An asparagine on one strand of the META domain-containing protein from Demequina marked the site studied here, offering a side-chain amide that could both donate and accept hydrogen bonds. Around it lay threonines and glycines, together with another strand whose backbone edge was open to pairing. A 64-residue minibinder against this site was mutated in successive rounds, and each variant was compared with the best design so far, called the reference. All structures and outcomes described here came from computation, and none was measured in an experiment.

The target sequence was: MAVTTRWIAASAAGLVLMMSGCSSSTAPDPVGTWGAADNANPQLILSSDGTVTGTDGCNTLNGNWTLEGDTVEFGPFASTRMACPDVDTWLANAVSATIDFDAMHLMDSTGAQLGTLDKQES

The starting binder sequence was: SNYKPEKEDGNIYIYYDDPKEIEVIKEFFKEKGLDPDKFSHEEFSKLSYEDMEELYEKLKKANQ

A model of the two together, with the target as the first chain:
Amino acid sequence: MAVTTRWIAASAAGLVLMMSGCSSSTAPDPVGTWGAADNANPQLILSSDGTVTGTDGCNTLNGNWTLEGDTVEFGPFASTRMACPDVDTWLANAVSATIDFDAMHLMDSTGAQLGTLDKQES
Amino acid sequence: SNYKPEKEDGNIYIYYDDPKEIEVIKEFFKEKGLDPDKFSHEEFSKLSYEDMEELYEKLKKANQ
């Protein structure tokens, strides 16, 4: 019962050190709500079962996601098609994303950056 | 007037401003246990991609 590893214990906490992460850490966690819950703002909700739902600010977006390395890959979206002349529906073009702390950076099929969604507290 | 759903590279686009499309979608909502009287954005968000794909096929068939 070794408190003999007192400083290492805390340690031991196994920090596990090898994480070599000069950076902090663990792989990004795509699960969560990204973007403000505002009817006119883009939002994605990624679930642990691999589904994604959301809105581009005008229409629904229904799809699936996977994590390939550090990149979130979206499958195709199924969406409604209403006209919203005052809304920039850029999120509908997303095919992949990277996560940088609490920001999700979305890219289109050419790799061009479309926009950013901030993670919301649950 | 867009009288048909579209599918491009797996992306599916469902229109619902045509009476024929509305009728098909309401029947689909009934089949899925959704409320056909709440024919709205919120109700659509309860469908999976696969549900929307099934709806796309029904709309495409109904338009033939």

In the starting model, I12 and I14 of the binder's strand paired with the backbone of target F77, S79 and R81, flanked by contacts from binder N11, Y13, Y15 and Y16. The binder's second helix placed H41 against target N59 and T60, while the backbones of binder F44 and L47 hydrogen-bonded to the site's asparagine, target N62. From the third helix, binder Y49 and M52 covered target P76 to S79.

Round 1 combined E31K, at a first-helix position with no lasting target contact, and S45N, where a second-helix serine only grazed target T53, T60 and N62. The pair was predicted to be helpful and became the reference. Binder K31 remained out of contact, but N45 rested against target T53 and G54 and hydrogen-bonded to target T60, N62 and the backbone of G54 and L61. The longer amide probably reached polar groups that serine could not, although this round did not separate the two mutations.

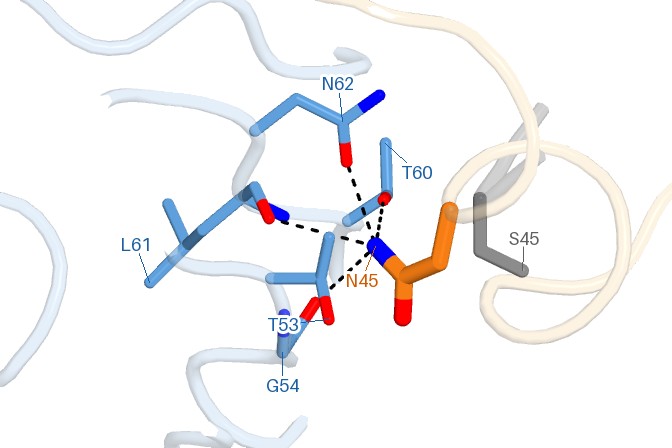
Binder S45N beside target T53, G54, T60, L61 and N62, with the old side chain in gray, the new one in orange and target residues in blue. Each close-up shows one of several predicted models, with close polar atoms joined by dashes; some don't hold up in repeat predictions, and the text doesn't count them.

Round 2 made D9N, in a loop that brushed target P76, and K61E, at a third-helix position off the interface. These mutations were predicted to be harmless but brought no gain, and they were not kept. Neither residue changed its contacts, suggesting that charge at these peripheral positions mattered little.

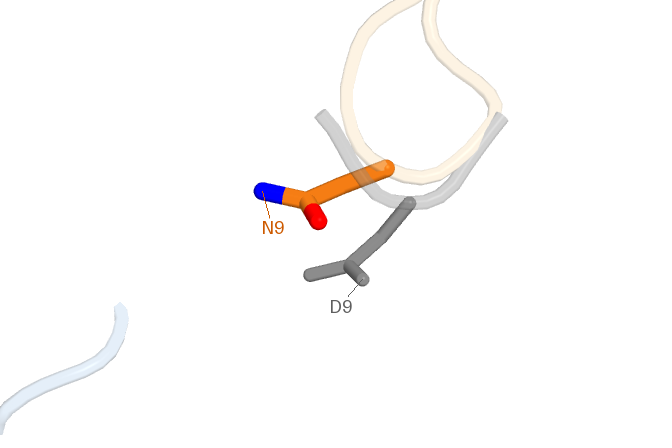
Binder D9N, with no target residue close enough to be drawn.

In round 3, I12Y replaced the strand isoleucine that lay against target A78 and paired with target F77 and S79. The mutation was predicted to be very harmful. Tyrosine preserved those local contacts, but binder F44 and N45 lost their hydrogen bonds to target N62, and N45 also lost its bond to the backbone of target L61. Although some packing appeared elsewhere, the bulky ring may have shifted the binder enough to unseat its second helix.

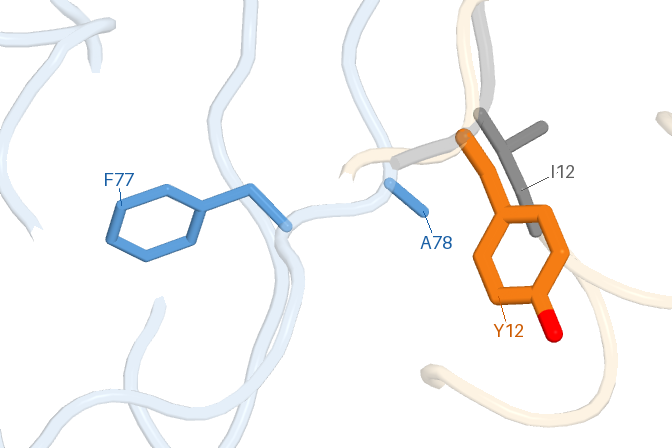
Binder I12Y beside target F77 and A78.

Round 4 changed two tyrosines through Y16L and Y49Q. Binder Y16, in the loop after the strand, had contacted target T80 and M82, while Y49 had covered target P76, F77 and A78. The prediction was of severe harm, and the reference stood. Binder L16 retained only target T80, and Q49 exchanged the ring's packing for a hydrogen bond to the backbone of target P76. Uncovering that nonpolar patch was a plausible cause, though leucine may have contributed.

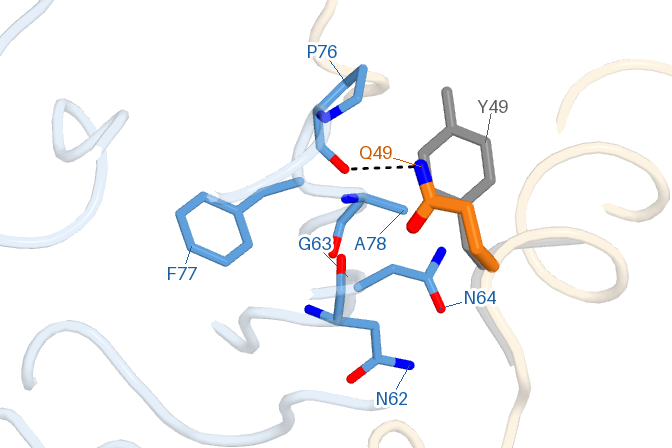
Binder Y49Q with target N62 to N64 and P76 to A78.

Round 5 introduced E42S in the second helix, where glutamate had made only glancing contact with target N39. It was predicted to be neutral and was set aside. Serine had no persistent partner, and small rearrangements around binder H41 and N45 apparently had little net effect.

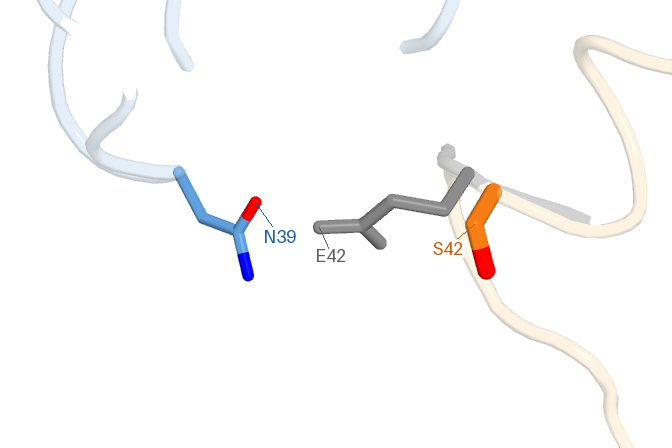
Binder E42S near target N39.

Round 6 paired D9G, at the fringe of target P76, with N45S, at the asparagine bonded to target G54, T60, L61 and N62. Together they were predicted to be harmful. Glycine still skimmed the target proline, while the restored serine barely reached the residues that asparagine had engaged. The lost hydrogen bonds offered the likeliest explanation, but a more flexible loop could not be excluded.

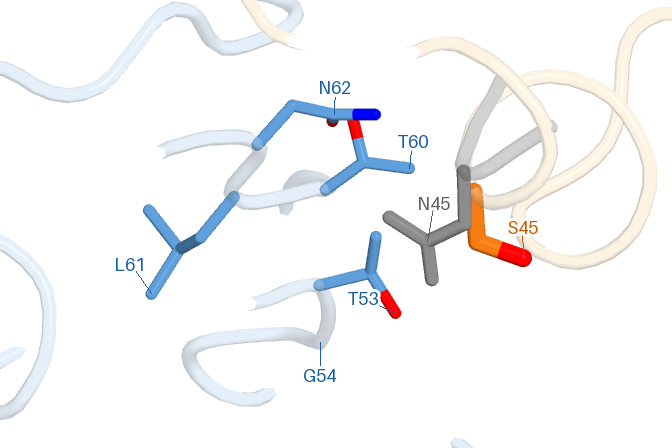
Binder N45S with target T53, G54, T60, L61 and N62.

In round 7, Y16I replaced the loop tyrosine lying on target T80 and M82. Predicted to be harmless, it left the reference in place. Isoleucine contacted the same residues, and binder I12 gained a backbone hydrogen bond to target S79, so an aromatic ring appeared dispensable here.

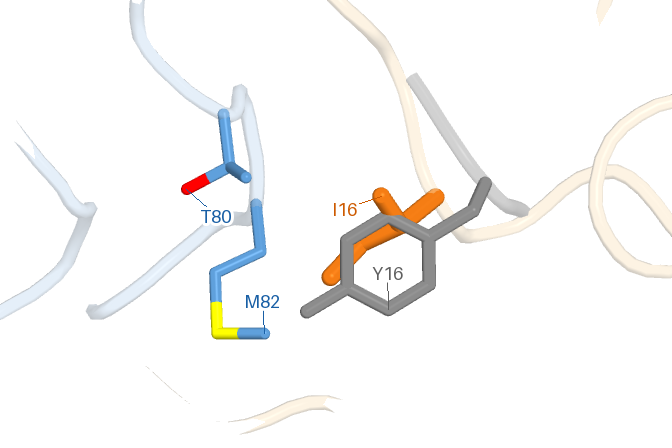
Binder Y16I beside target T80 and M82.

Round 8 tested F44L in the second helix, where phenylalanine sat against target T60 and T80 and bonded through its backbone to target N62. This substitution was predicted to be harmful. Leucine kept the same partners, but nearby contacts rearranged: among other changes, binder N45 lost its hydrogen bond to target T60 and binder M52 left target S79. The smaller side chain perhaps filled the space between the threonines less well, altering how the helices sat.

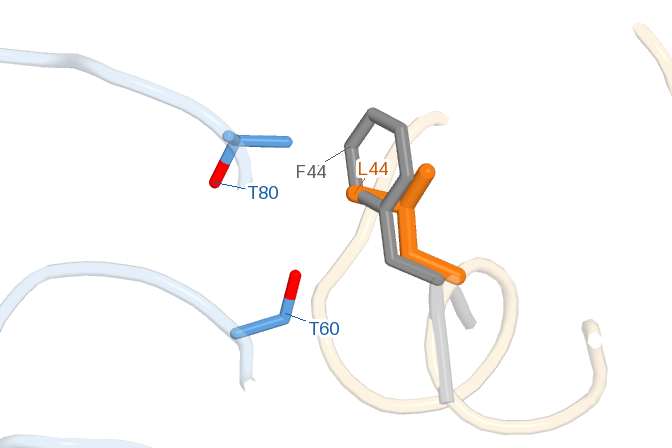
Binder F44L with target T60 and T80.

Round 9 joined I14Q, at a strand position paired with target S79 and R81, to N45Y, at the centre of the hydrogen bonds around target T60 and N62. The combination was predicted to be highly harmful. The binder could no longer be placed reliably, so no new contacts could be assigned. Tyrosine may have been too large for the asparagine's niche, or glutamine may have supported the strand less well than the β-branched isoleucine.

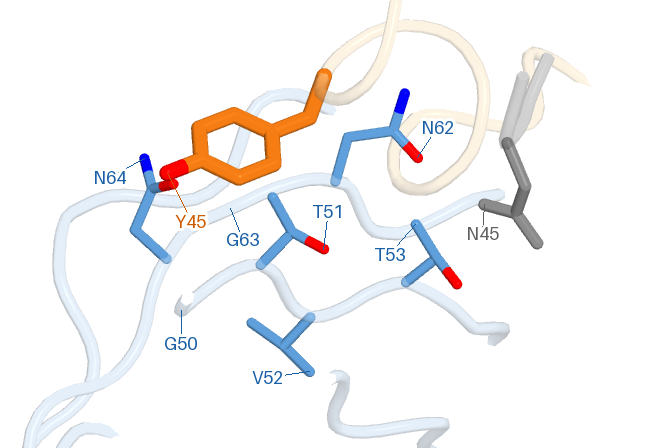
Binder N45Y, laid onto the pose of the reference, with target G50 to T53 and N62 to N64.

Round 10 made N45K alone, again replacing the amide that engaged target T53, G54 and T60 to N62. Lysine was predicted to be harmful. It leaned on target G54 and T60 and hydrogen-bonded to target Q43, but the asparagine's bonds were gone, and a new salt bridge between binder E6 and target R81 did not compensate. The site seemed to prefer a compact group that both donates and accepts hydrogen bonds over a long side chain that only donates.

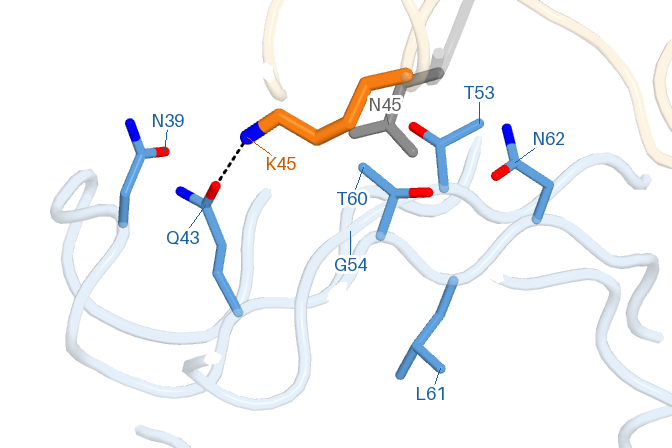
Binder N45K among target N39, Q43, T53, G54 and T60 to N62.

Round 11 brought together I12K, at the strand residue over target A78, and F44M, at the ring touching target T60 and T80. The predicted effect was strongly harmful, and no dependable arrangement of the complex emerged. A charge beside the target alanine and the loss of a rigid ring were both possible causes, but they could not be told apart.

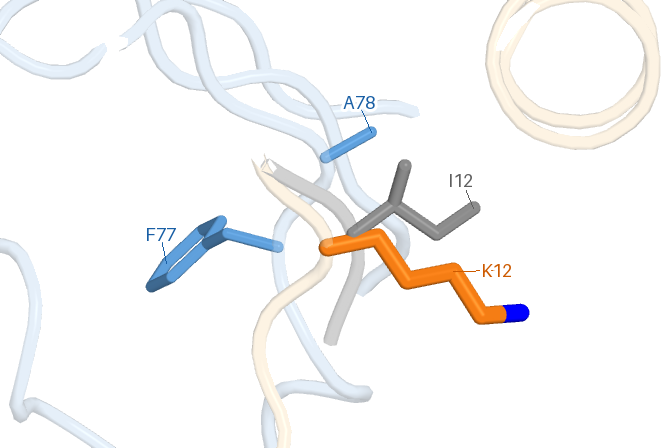
Binder I12K beside target F77 and A78.

In round 12, F44I and Y49T replaced the rings that met target T60 and T80 and target P76 to A78, respectively. This variant was predicted to be very harmful, with a placement too uncertain for contacts to be read. Both replacements were smaller and β-branched, so they may have reduced packing while also suiting their helices poorly.

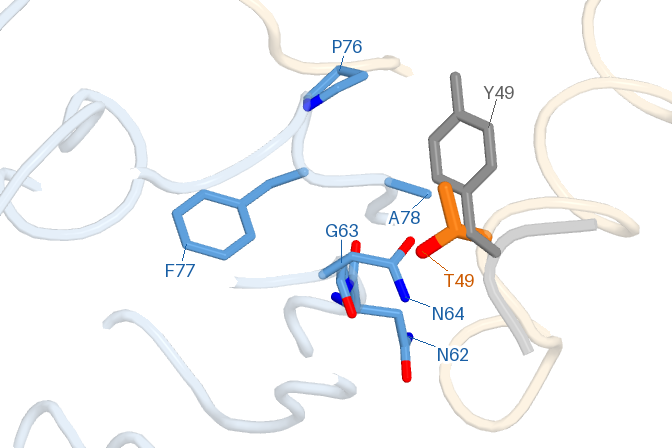
Binder Y49T with target N62 to N64 and P76 to A78.

Round 13 removed the hydroxyl from the tyrosine beside target T80 and M82 through Y16F. No appreciable change was predicted, and the mutation was not retained. Phenylalanine held the same contacts, implying that the hydroxyl added little.

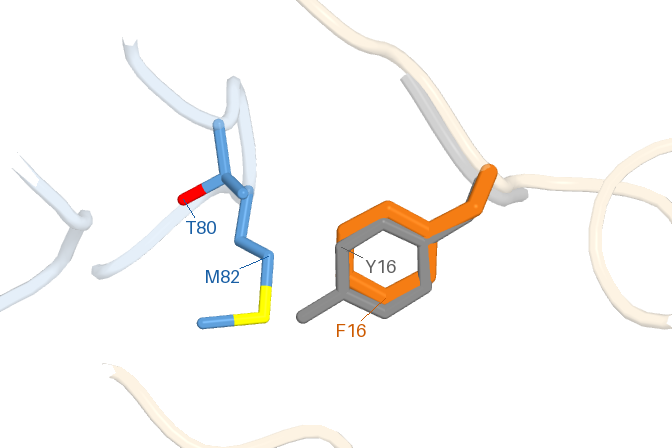
Binder Y16F beside target T80 and M82.

Round 14 combined L47I, at a loop residue whose backbone bonded to target N62, with Y49F, at the ring over target P76, F77 and A78. The pair was predicted to be harmless, without displacing the reference. Both positions kept their contacts, presumably because one acted through its main chain and the other mainly through its ring.

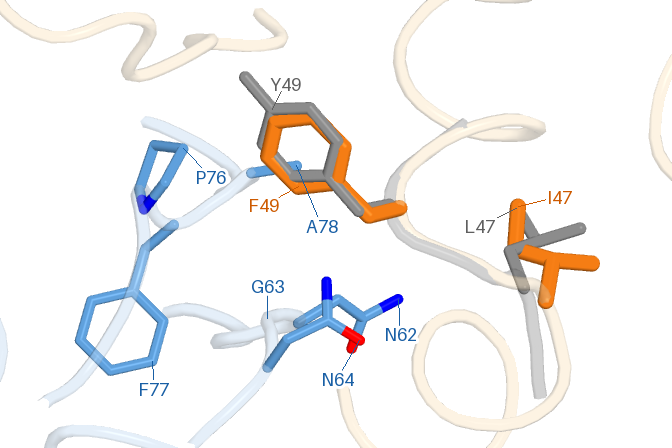
Binder Y49F and L47I with target N62 to N64 and P76 to A78.

Round 15 applied E42M to the helical glutamate that just reached target N39. Methionine was predicted to make no real difference and was not adopted. Like serine earlier, it formed no stable contact, consistent with a position at the margin of the interface.

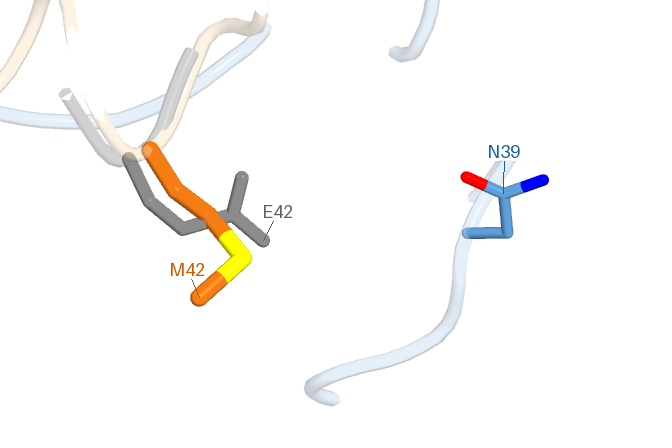
Binder E42M near target N39.

Round 16 made Y16M at the loop position contacting target T80 and M82. The mutation was predicted to be helpful, and the variant became the reference. Methionine touched only target T80, so the contacts did not explain the gain. Its flexible, unbranched chain may simply have fitted more comfortably than a ring or an isoleucine.

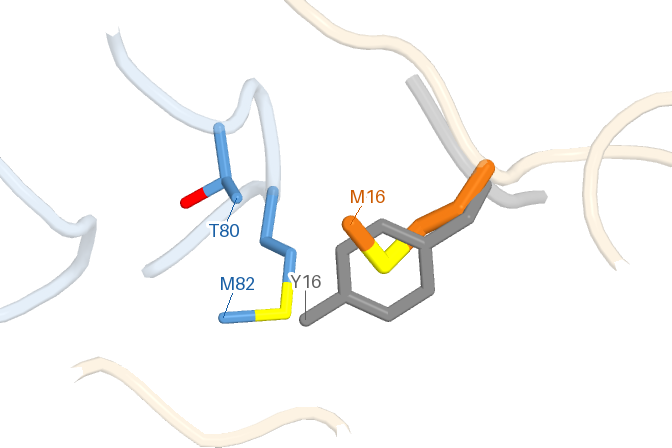
Binder Y16M beside target T80 and M82.

The best design overall thus carried Y16M, E31K and S45N. It was predicted to be far better than the starting binder, and its interface was modelled with confidence.

Its sequence was: SNYKPEKEDGNIYIYMDDPKEIEVIKEFFKKKGLDPDKFSHEEFNKLSYEDMEELYEKLKKANQ

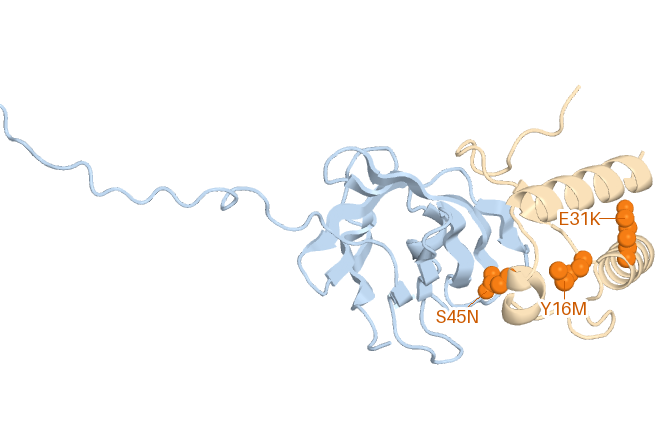
The whole final complex, with the target in pale blue, the binder in pale orange and the side chains that differ from the start as orange spheres.

Taken together, the predictions favored a binder that paired its strand with target F77 to R81 while holding a helix against the polar surface around target N62. On the binder's strand they favored isoleucine at position 12, where tyrosine was very costly, and retained it at position 14, which was never varied alone. On its helices they favored asparagine at 45 for hydrogen bonding, phenylalanine at 44 against target T60 and T80, and probably an aromatic ring at 49, though that position was only changed alongside others. Methionine was preferred at binder position 16, while positions 42 and 61 appeared tolerant. The changes to avoid, on these predictions, were extra bulk and possibly charge at binder position 12, loss of the ring at 44 and probably at 49, and replacement of the amide at 45 by a shorter, longer or bulkier side chain.